# Antibody variants against large ribosomal subunit protein uL18

The target, large ribosomal subunit protein uL18: MISKPDKNKIRQKRHRRVRGKLSGTADRPRLNIFRSNTGIYAQVIDDVAGVTLASASTLDKEVSKGTKTEQAVVVGKLVAERAVAKGISEVVFDRGGYLYHGRVKALADAARENGLKF

The starting antibody Fv, numbered sequentially along each chain: VH: QVQLQQSGPRLVRPSQTLSLTCAISGDSITNRVANWSWIRQSPSRGLEWLGRTYYTASWDNDYAVSVKSRITVNPDTSRNQFTLQLNSVTPEDTALYYCARPGRSPKIPAPNAFAYWGQGTLVTVSS VL: QSALTQPASVSGSPGQSITISCTGTSSDGGKLYSVNWYQQHPDKAPKVLLYEANKRPSGVSSRFSGSKSGNTASLTISGLQAEDQADYHCSSGNYRPFGVFGGGTKLTVL

Modelled complex:
Amino acid sequence: MISKPDKNKIRQKRHRRVRGKLSGTADRPRLNIFRSNTGIYAQVIDDVAGVTLASASTLDKEVSKGTKTEQAVVVGKLVAERAVAKGISEVVFDRGGYLYHGRVKALADAARENGLKF
Amino acid sequence: QVQLQQSGPRLVRPSQTLSLTCAISGDSITNRVANWSWIRQSPSRGLEWLGRTYYTASWDNDYAVSVKSRITVNPDTSRNQFTLQLNSVTPEDTALYYCARPGRSPKIPAPNAFAYWGQGTLVTVSS
Amino acid sequence: QSALTQPASVSGSPGQSITISCTGTSSDGGKLYSVNWYQQHPDKAPKVLLYEANKRPSGVSSRFSGSKSGNTASLTISGLQAEDQADYHCSSGNYRPFGVFGGGTKLTVL
Repeated sequence: MISKPDKNKIRQKRHRRVRGKLSGTADRPRLNIFRSNTGIYAQVIDDVAGVTLASASTLDKEVSKGTKTEQAVVVGKLVAERAVAKGISEVVFDRGGYLYHGRVKALADAARENGLKF
Repeated sequence: QVQLQQSGPRLVRPSQTLSLTCAISGDSITNRVANWSWIRQSPSRGLEWLGRTYYTASWDNDYAVSVKSRITVNPDTSRNQFTLQLNSVTPEDTALYYCARPGRSPKIPAPNAFAYWGQGTLVTVSS
Repeated sequence: QSALTQPASVSGSPGQSITISCTGTSSDGGKLYSVNWYQQHPDKAPKVLLYEANKRPSGVSSRFSGSKSGNTASLTISGLQAEDQADYHCSSGNYRPFGVFGGGTKLTVL
């Protein structure tokens, strides 16, 4: 059942809408990634309360130079540090419909290295 | 390893400001994965978290609603310490005051468990 | 900001098992987030006994165990010993407010 519709339609639906299956709570907030042409953004979200608990992006002052991948590493480190400072450890990873490689992977790896568990 | 050493007066008169200092050794106050908290304990209220300061992109604070109008927690990076100031105290503020740091230690990796505590300072608010 | 409710006192004889409960209120803020337990002997600062509801720091006896179900966490002490006589505090982690504590439970070993 699941395997049939998931191959073709799921890819496009996942890119455009939230499935509702990934829901962050205060115990396990959602680490969300959004990628634009010029930047990368990460948020840690409590979906039940409807608030962003931590965020980081290439717009932060600490992300000043380097390749897009190097910037993603810094963004991953920053979002993890900001979440951990508030007492957050476990998150549910939401790659935002992007493939797990390149900048997305670099950000996620850095977040893990800096204290987030997923 | 990480040690928190408290100092400050033990007797404060009503309406004055309670001021305590917590000196940090074995860690830096700018540790981006730590927060630096004040907690007090009294027979009537038990343990009560008061507030914290922490550094991420900049210095920030969170305060308990019960004291937010009267409390300030300030970092002092040059001395690797942080302070509590509680204004307009009353006898209800009499308590044993602790500084504490939650977060990662070799034995307690949870970032929201208070792994390190100062020695405590009993502050009496009385005429 | 839910208050956490603990029994004011519990008692037991050496060798028995006892359980201390920690319950959030049923209001919107009554959920338990990342429960921790602290043991506090007289004139000492609290010491982490359990974190993340049921995990023991190294050096803490396996006689201490914990669980969480819904809005209630439990600390169980098996094989009760005289040195277990202490105050026990639960806390819940949250981004706002941070560090909500229960009222504490005084354990007496008879």

Every structure and every effect on binding described here was predicted by computation, and none was measured.

## Step 1: light Y95L

Following light Y95L, the complex was predicted to be less stable than with the starting design, which remained the baseline. Light Tyr95, in CDR-L3, had rested against target Leu53. Leucine kept the hydrophobic character but gave up the ring and hydroxyl, so hydrophobicity alone was probably not enough here. The variant could not be placed reliably on the target, leaving its contacts unknown.

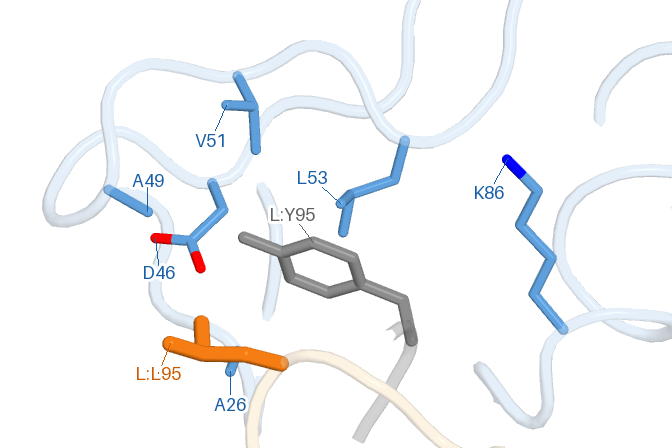
Light Y95L overlaid on the baseline pose, with the old side chain in gray, the new in orange, and target residues including Asp46 and Leu53 in blue. Each close-up shows one of several predicted models, with close polar atoms joined by dashes; the text goes by what most predictions agree on, which may be fewer bonds.

## Step 2: heavy V33Y + A57S + P111Y

With heavy V33Y + A57S + P111Y, the binder was expected to grip the target worse than the baseline did. Heavy Val33 (CDR-H1) had lain against target Glu81, and heavy Pro111 (CDR-H3) against target Gly87 and Ser89, while heavy Ala57 (CDR-H2) had no steady partner. Two bulky tyrosines may have crowded the interface, but the pose was uncertain and no single replacement could be blamed.

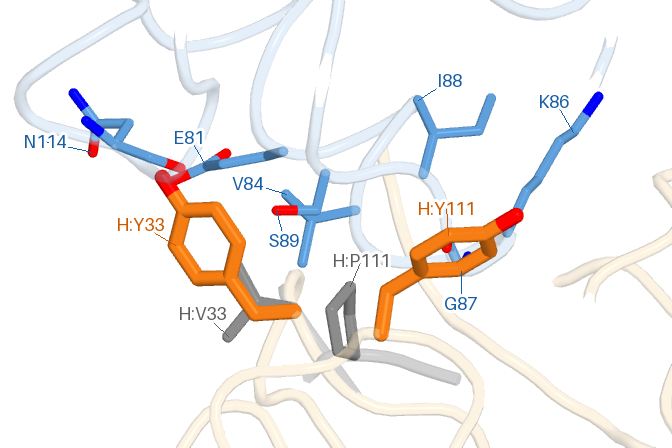
Heavy V33Y + P111Y overlaid on the baseline pose, with target Glu81, Val84, Gly87 and Ser89.

## Step 3: heavy T56V + A57S + P111L

For the heavy T56V + A57S + P111L variant, predicted affinity fell relative to the baseline. Heavy Thr56 (CDR-H2) had only grazed Arg82 and Ala85 on a target helix, and valine removed its hydroxyl. Leucine at heavy 111 exchanged a compact, rigid ring for a longer side chain beside the target's Gly87 loop. No dependable pose emerged, and the three effects could not be separated.

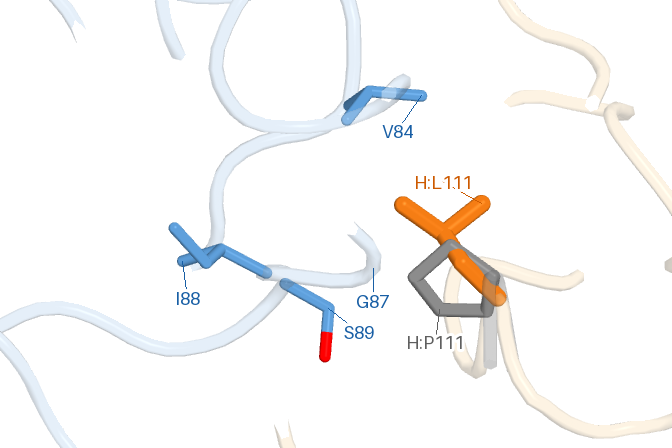
Heavy P111L with target Val84, Gly87, Ile88 and Ser89.

## Step 4: heavy N35M + light E52H + light Y95I

Following heavy N35M + light E52H + light Y95I, the modelled complex was less stable. Heavy Asn35 (CDR-H1) had brushed target Ala85, and light Glu52 (CDR-L2) had brushed target Lys117. Losing a negative charge near that lysine could have mattered, as could losing the light Tyr95 ring beside target Leu53. The variant's placement was too uncertain to tell.

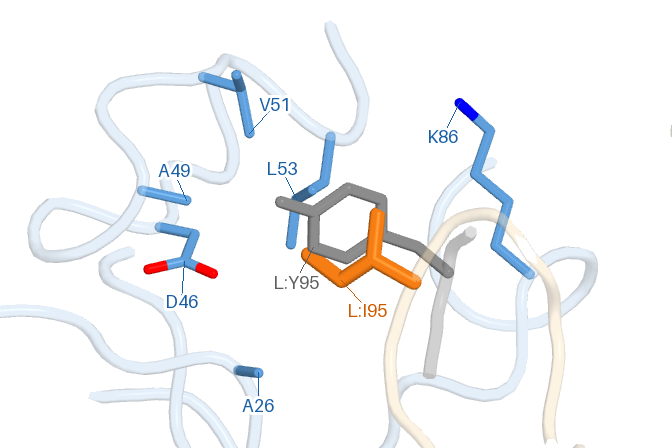
Light Y95I overlaid on the baseline pose, with target Ala26, Asp46 and Leu53.

## Step 5: heavy T56H

With heavy T56H, the binder's predicted grip was worse than the baseline's. The threonine had made only glancing contact with target Arg82 and Ala85, yet the position was sensitive to change. A larger imidazole ring may have fitted poorly beside the helix, although there was no trustworthy pose to confirm it.

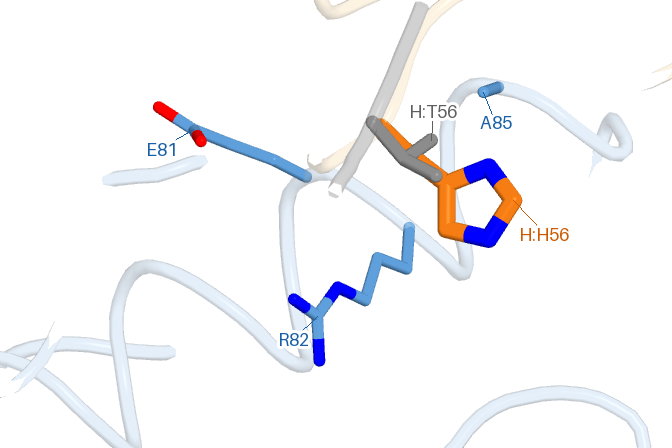
Heavy T56H with target Glu81, Arg82 and Ala85.

## Step 6: heavy R32K + light Y33W + light Y95L

For the heavy R32K + light Y33W + light Y95L variant, computed affinity fell. Heavy Arg32 (CDR-H1) had formed a salt bridge with target Glu81, and light Tyr33 (CDR-L1) had leaned on target Asp27. Lysine preserved the charge and tryptophan the aromatic character, but their contacts could not be established. Light Y95L had already been unfavorable alone, so this step said little about its companions.

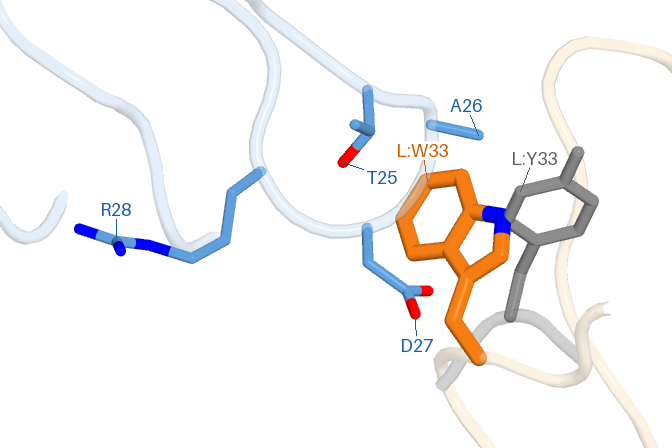
Light Y33W overlaid on the baseline pose, with target Thr25, Ala26, Asp27 and Arg28.

## Step 7: heavy V33D

Following heavy V33D, the complex was predicted to be less stable. Valine had offered a small nonpolar surface to target Glu81. Aspartate would have put one carboxylate beside another, and charged groups are costly to remove from water. That was a plausible cause, though the variant had no well-defined position on the target.

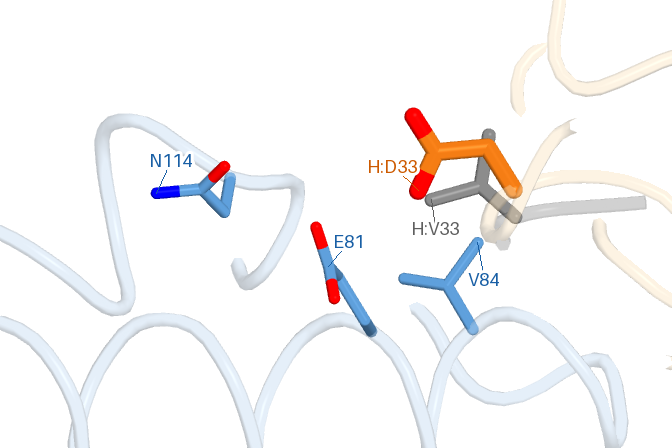
Heavy V33D overlaid on the baseline pose, with target Glu81, Val84 and Asn114.

## Step 8: heavy Y54E

With heavy Y54E, the binder was expected to hold the target less well. Heavy Tyr54 (CDR-H2) had lightly touched target Ala85 and Lys86. Glutamate might seem a natural partner for lysine, but no reliable pose supported that pairing. An aromatic ring can lie along the hydrocarbon stem of a lysine, which perhaps suited this spot better than an opposite charge.

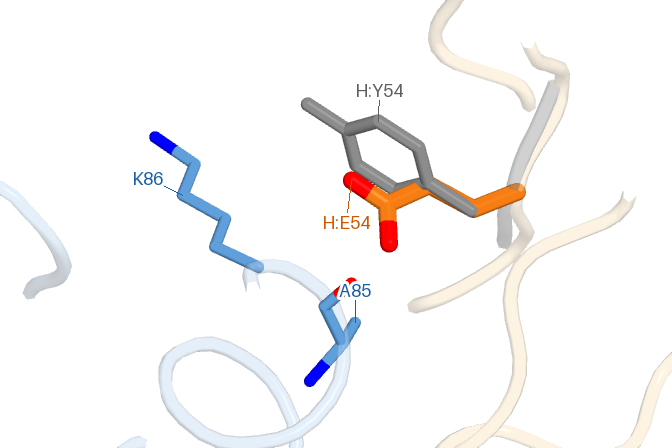
Heavy Y54E overlaid on the baseline pose, with target Ala85 and Lys86.

## Step 9: heavy P111F

For the heavy P111F variant, predicted affinity dropped below the baseline's. Proline had fitted against target Gly87 and Ser89, whereas the phenylalanine's contacts were unresolved. Added bulk or a looser CDR-H3 backbone could explain the loss. Both readings agreed with the tyrosine and leucine variants, although only this step isolated the position.

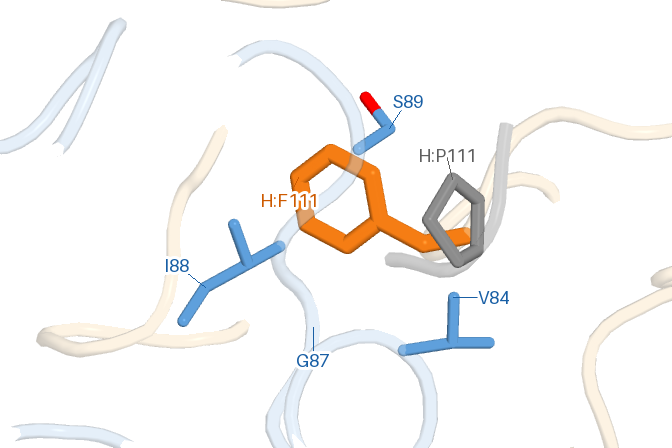
Heavy P111F with target Val84, Gly87, Ile88 and Ser89.

## Step 10: heavy T56H + light L32Y + light S34Y

Following heavy T56H + light L32Y + light S34Y, the modelled complex was less stable. Light Leu32 and Ser34, both in CDR-L1, had made no lasting contact with the target. Tyrosines there did not make up for the histidine, which had been unfavorable alone, and the binding geometry was again unclear.

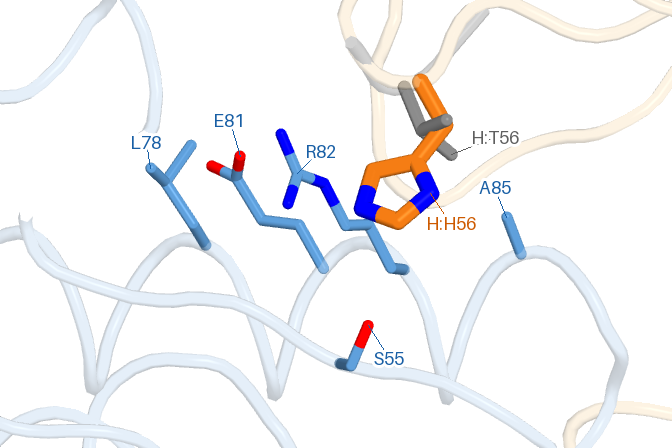
Heavy T56H overlaid on the baseline pose, with target Leu78, Glu81, Arg82 and Ala85.

## Step 11: heavy A34V

With heavy A34V, the binder was predicted to grip the target better, and this variant became the baseline. Heavy Ala34 (CDR-H1) had had no steady target contact, and valine only just reached target Ala85. So faint a contact hardly explained the gain. The branched side chain may instead have firmed up the loop and adjusted how its neighbors met the helix.

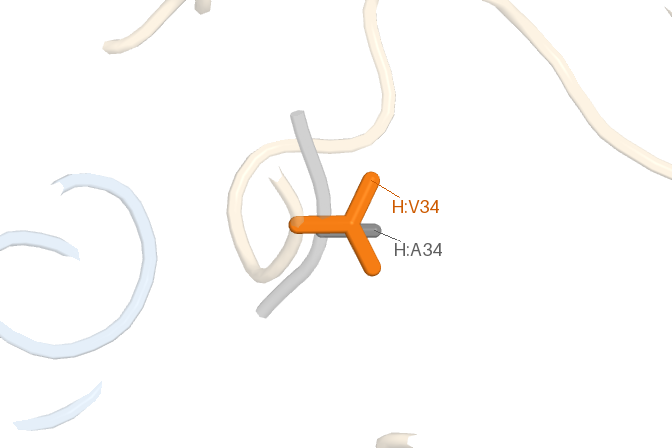
Heavy A34V, with no target residue near enough to be drawn.

## Step 12: heavy V33Y

For the heavy V33Y variant, predicted affinity fell far below that of the new baseline. Valine had sat against target Glu81, and with tyrosine no convincing pose was found. The ring was probably too large for the space beside the helix. Together with heavy V33D, this suggested a position suited to a side chain both small and nonpolar.

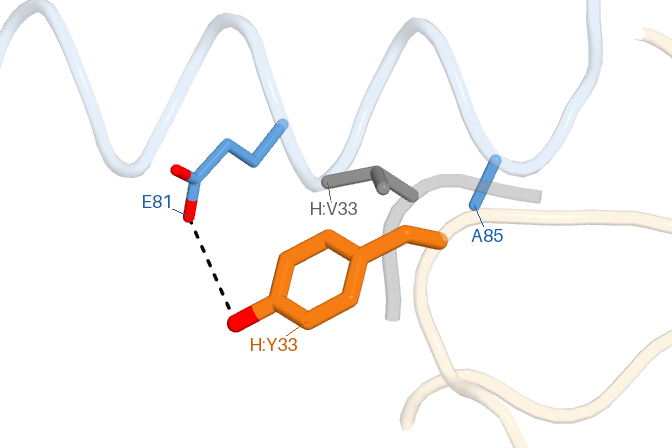
Heavy V33Y with target Glu81 and Ala85.

## Step 13: heavy R32L + R52I + P111R

Following heavy R32L + R52I + P111R, the complex was computed to be far less stable. In the current baseline, heavy Arg32 formed a salt bridge with target Glu62, while lying near the like charge of target Arg82. Heavy Arg52 (CDR-H2) rested on target Lys86 and hydrogen-bonded to its backbone, and heavy Pro111 met target Val84 and Ser89.

Leucine and isoleucine side chains could supply neither polar interaction, and arginine was much longer than proline. Any of these might have contributed, and the variant's own contacts could not be read with confidence.

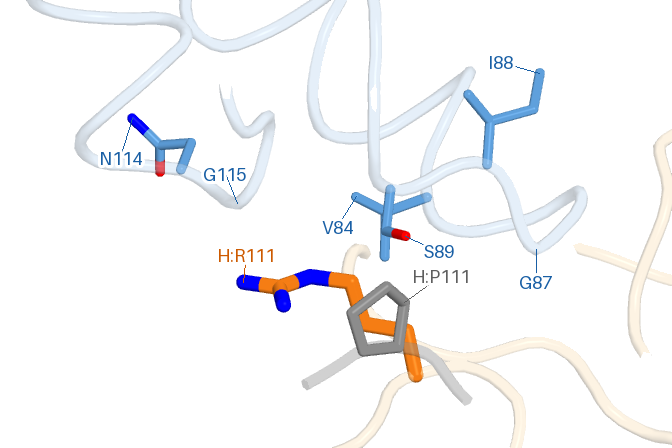
Heavy P111R with target Val84, Gly87, Ser89 and Asn114.

## Step 14: light R96G

With light R96G, the binder's predicted grip improved, and the replacement joined heavy A34V in the baseline. Light Arg96 (CDR-L3) had hydrogen-bonded through its backbone to the backbone of target Ala26 and Asp27, whereas glycine made no steady contact. Heavy Arg104 also lost its hydrogen bond to the backbone of target Asn114. Light Asn94 lost both its packing against target Asp27 and its bond to the backbone of target Ser89.

In exchange, light Tyr95 gained packing and a hydrogen bond with target Asp46. Glycine's flexibility may have let the tyrosine settle against that strand, outweighing the contacts surrendered.

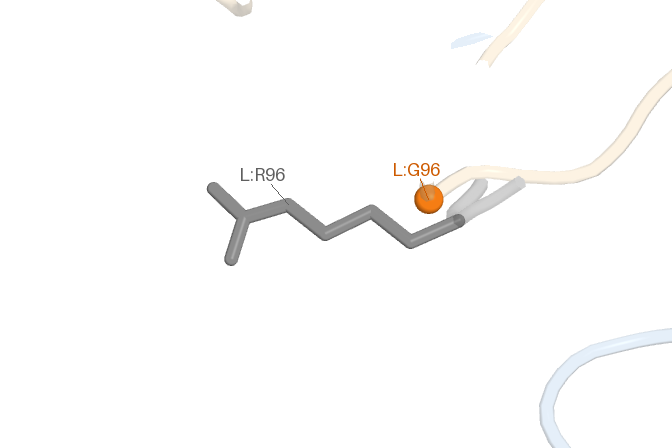
Light R96G, with the old binder overlaid on the new pose and no target residue near enough to be drawn.

## Step 15: heavy N112P

For the heavy N112P variant, expected affinity fell, and the baseline was kept. Heavy Asn112 (CDR-H3) had rested against target Gly87. Proline lost that contact, and neighboring heavy Pro111 came away from target Ser89. Consecutive prolines may have held the loop in an unsuitable shape. A salt bridge gained between heavy Arg32 and target Glu81 did not compensate.

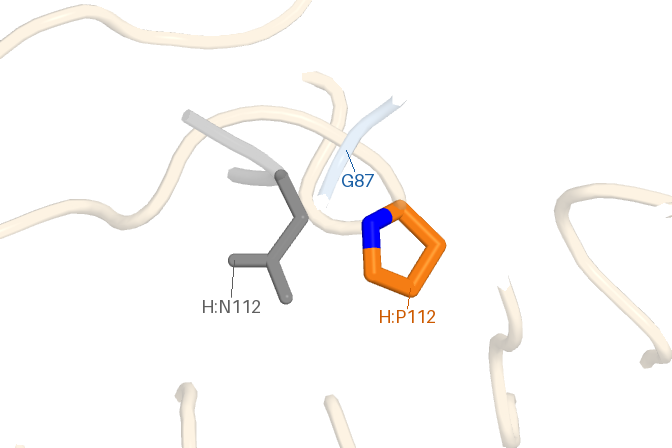
Heavy N112P with target Gly87.

## Step 16: heavy R104P + heavy N112Q + light Y33N

Following heavy R104P + heavy N112Q + light Y33N, the complex was predicted to be more stable, and all three replacements were kept. Heavy Pro104 (CDR-H3) retained the arginine's packing against target Val84, and light Asn33 retained the tyrosine's against target Asp27. Heavy Gln112 still touched target Gly87 and, being one methylene longer than asparagine, could also hydrogen-bond to its backbone.

Heavy Arg32 gained the salt bridge to target Glu81, as it had in the unfavorable step 15. The glutamine's hydrogen bond was a plausible contributor, but none of the three replacements was tested alone.

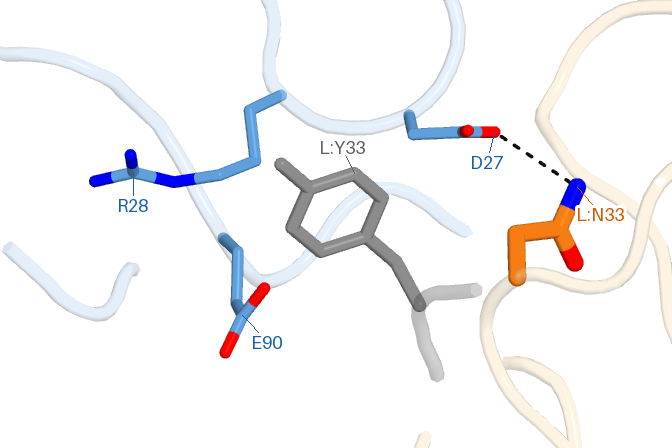
Light Y33N with target Asp27, Arg28 and Glu90.

## The best design of the series

The best design carried heavy A34V + R104P + N112Q and light Y33N + R96G. It was predicted to bind far better than the start, and its interface was modelled with confidence.

Its sequence: VH: QVQLQQSGPRLVRPSQTLSLTCAISGDSITNRVVNWSWIRQSPSRGLEWLGRTYYTASWDNDYAVSVKSRITVNPDTSRNQFTLQLNSVTPEDTALYYCARPGPSPKIPAPQAFAYWGQGTLVTVSS VL: QSALTQPASVSGSPGQSITISCTGTSSDGGKLNSVNWYQQHPDKAPKVLLYEANKRPSGVSSRFSGSKSGNTASLTISGLQAEDQADYHCSSGNYGPFGVFGGGTKLTVL

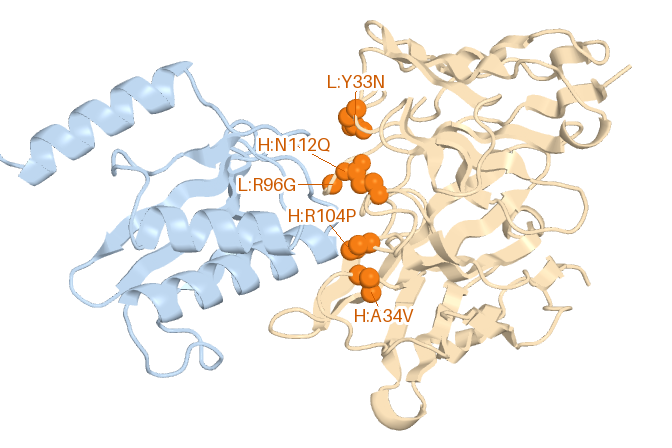
The whole final complex, with the target in pale blue, the binder in pale orange and the side chains that differ from the start as orange spheres.

## What the predictions favored

Along the target helix from Glu81 to Lys86, the predictions favored compact side chains flanked by arginines. Heavy Val33, Thr56 and Pro104 supplied close packing, and valine was preferred to alanine at heavy 34. Heavy Arg32 paired with target Glu62 and Glu81, heavy Asn35 and Arg52 bonded to the backbone of target Ala85 and Lys86 respectively, and heavy Tyr54 lay against that lysine.

At the target's Gly87 and Ser89, the favored arrangement was proline at heavy 111 beside an amide able to reach the backbone, as heavy Gln112 did.

On the light chain, the predictions favored Tyr95, nestled among target Ala26, Asp46, Leu53 and Ile88 and hydrogen-bonded to Asp46, with glycine next to it at light 96. Light Asn33 and Asn94 met target Asp27, and light Glu52 paired with target Lys117. Like charges remained close at heavy Arg32 with target Arg82, and at light Lys55 with target Lys117.

The predictions argued against bulk or negative charge at heavy 33, glutamate at heavy 54, histidine at heavy 56, large side chains at heavy 111, proline at heavy 112 and an aliphatic residue at light 95. Hydrophobic replacements for heavy Arg32 and Arg52 were also disfavored, though they were seen only as part of a combined change.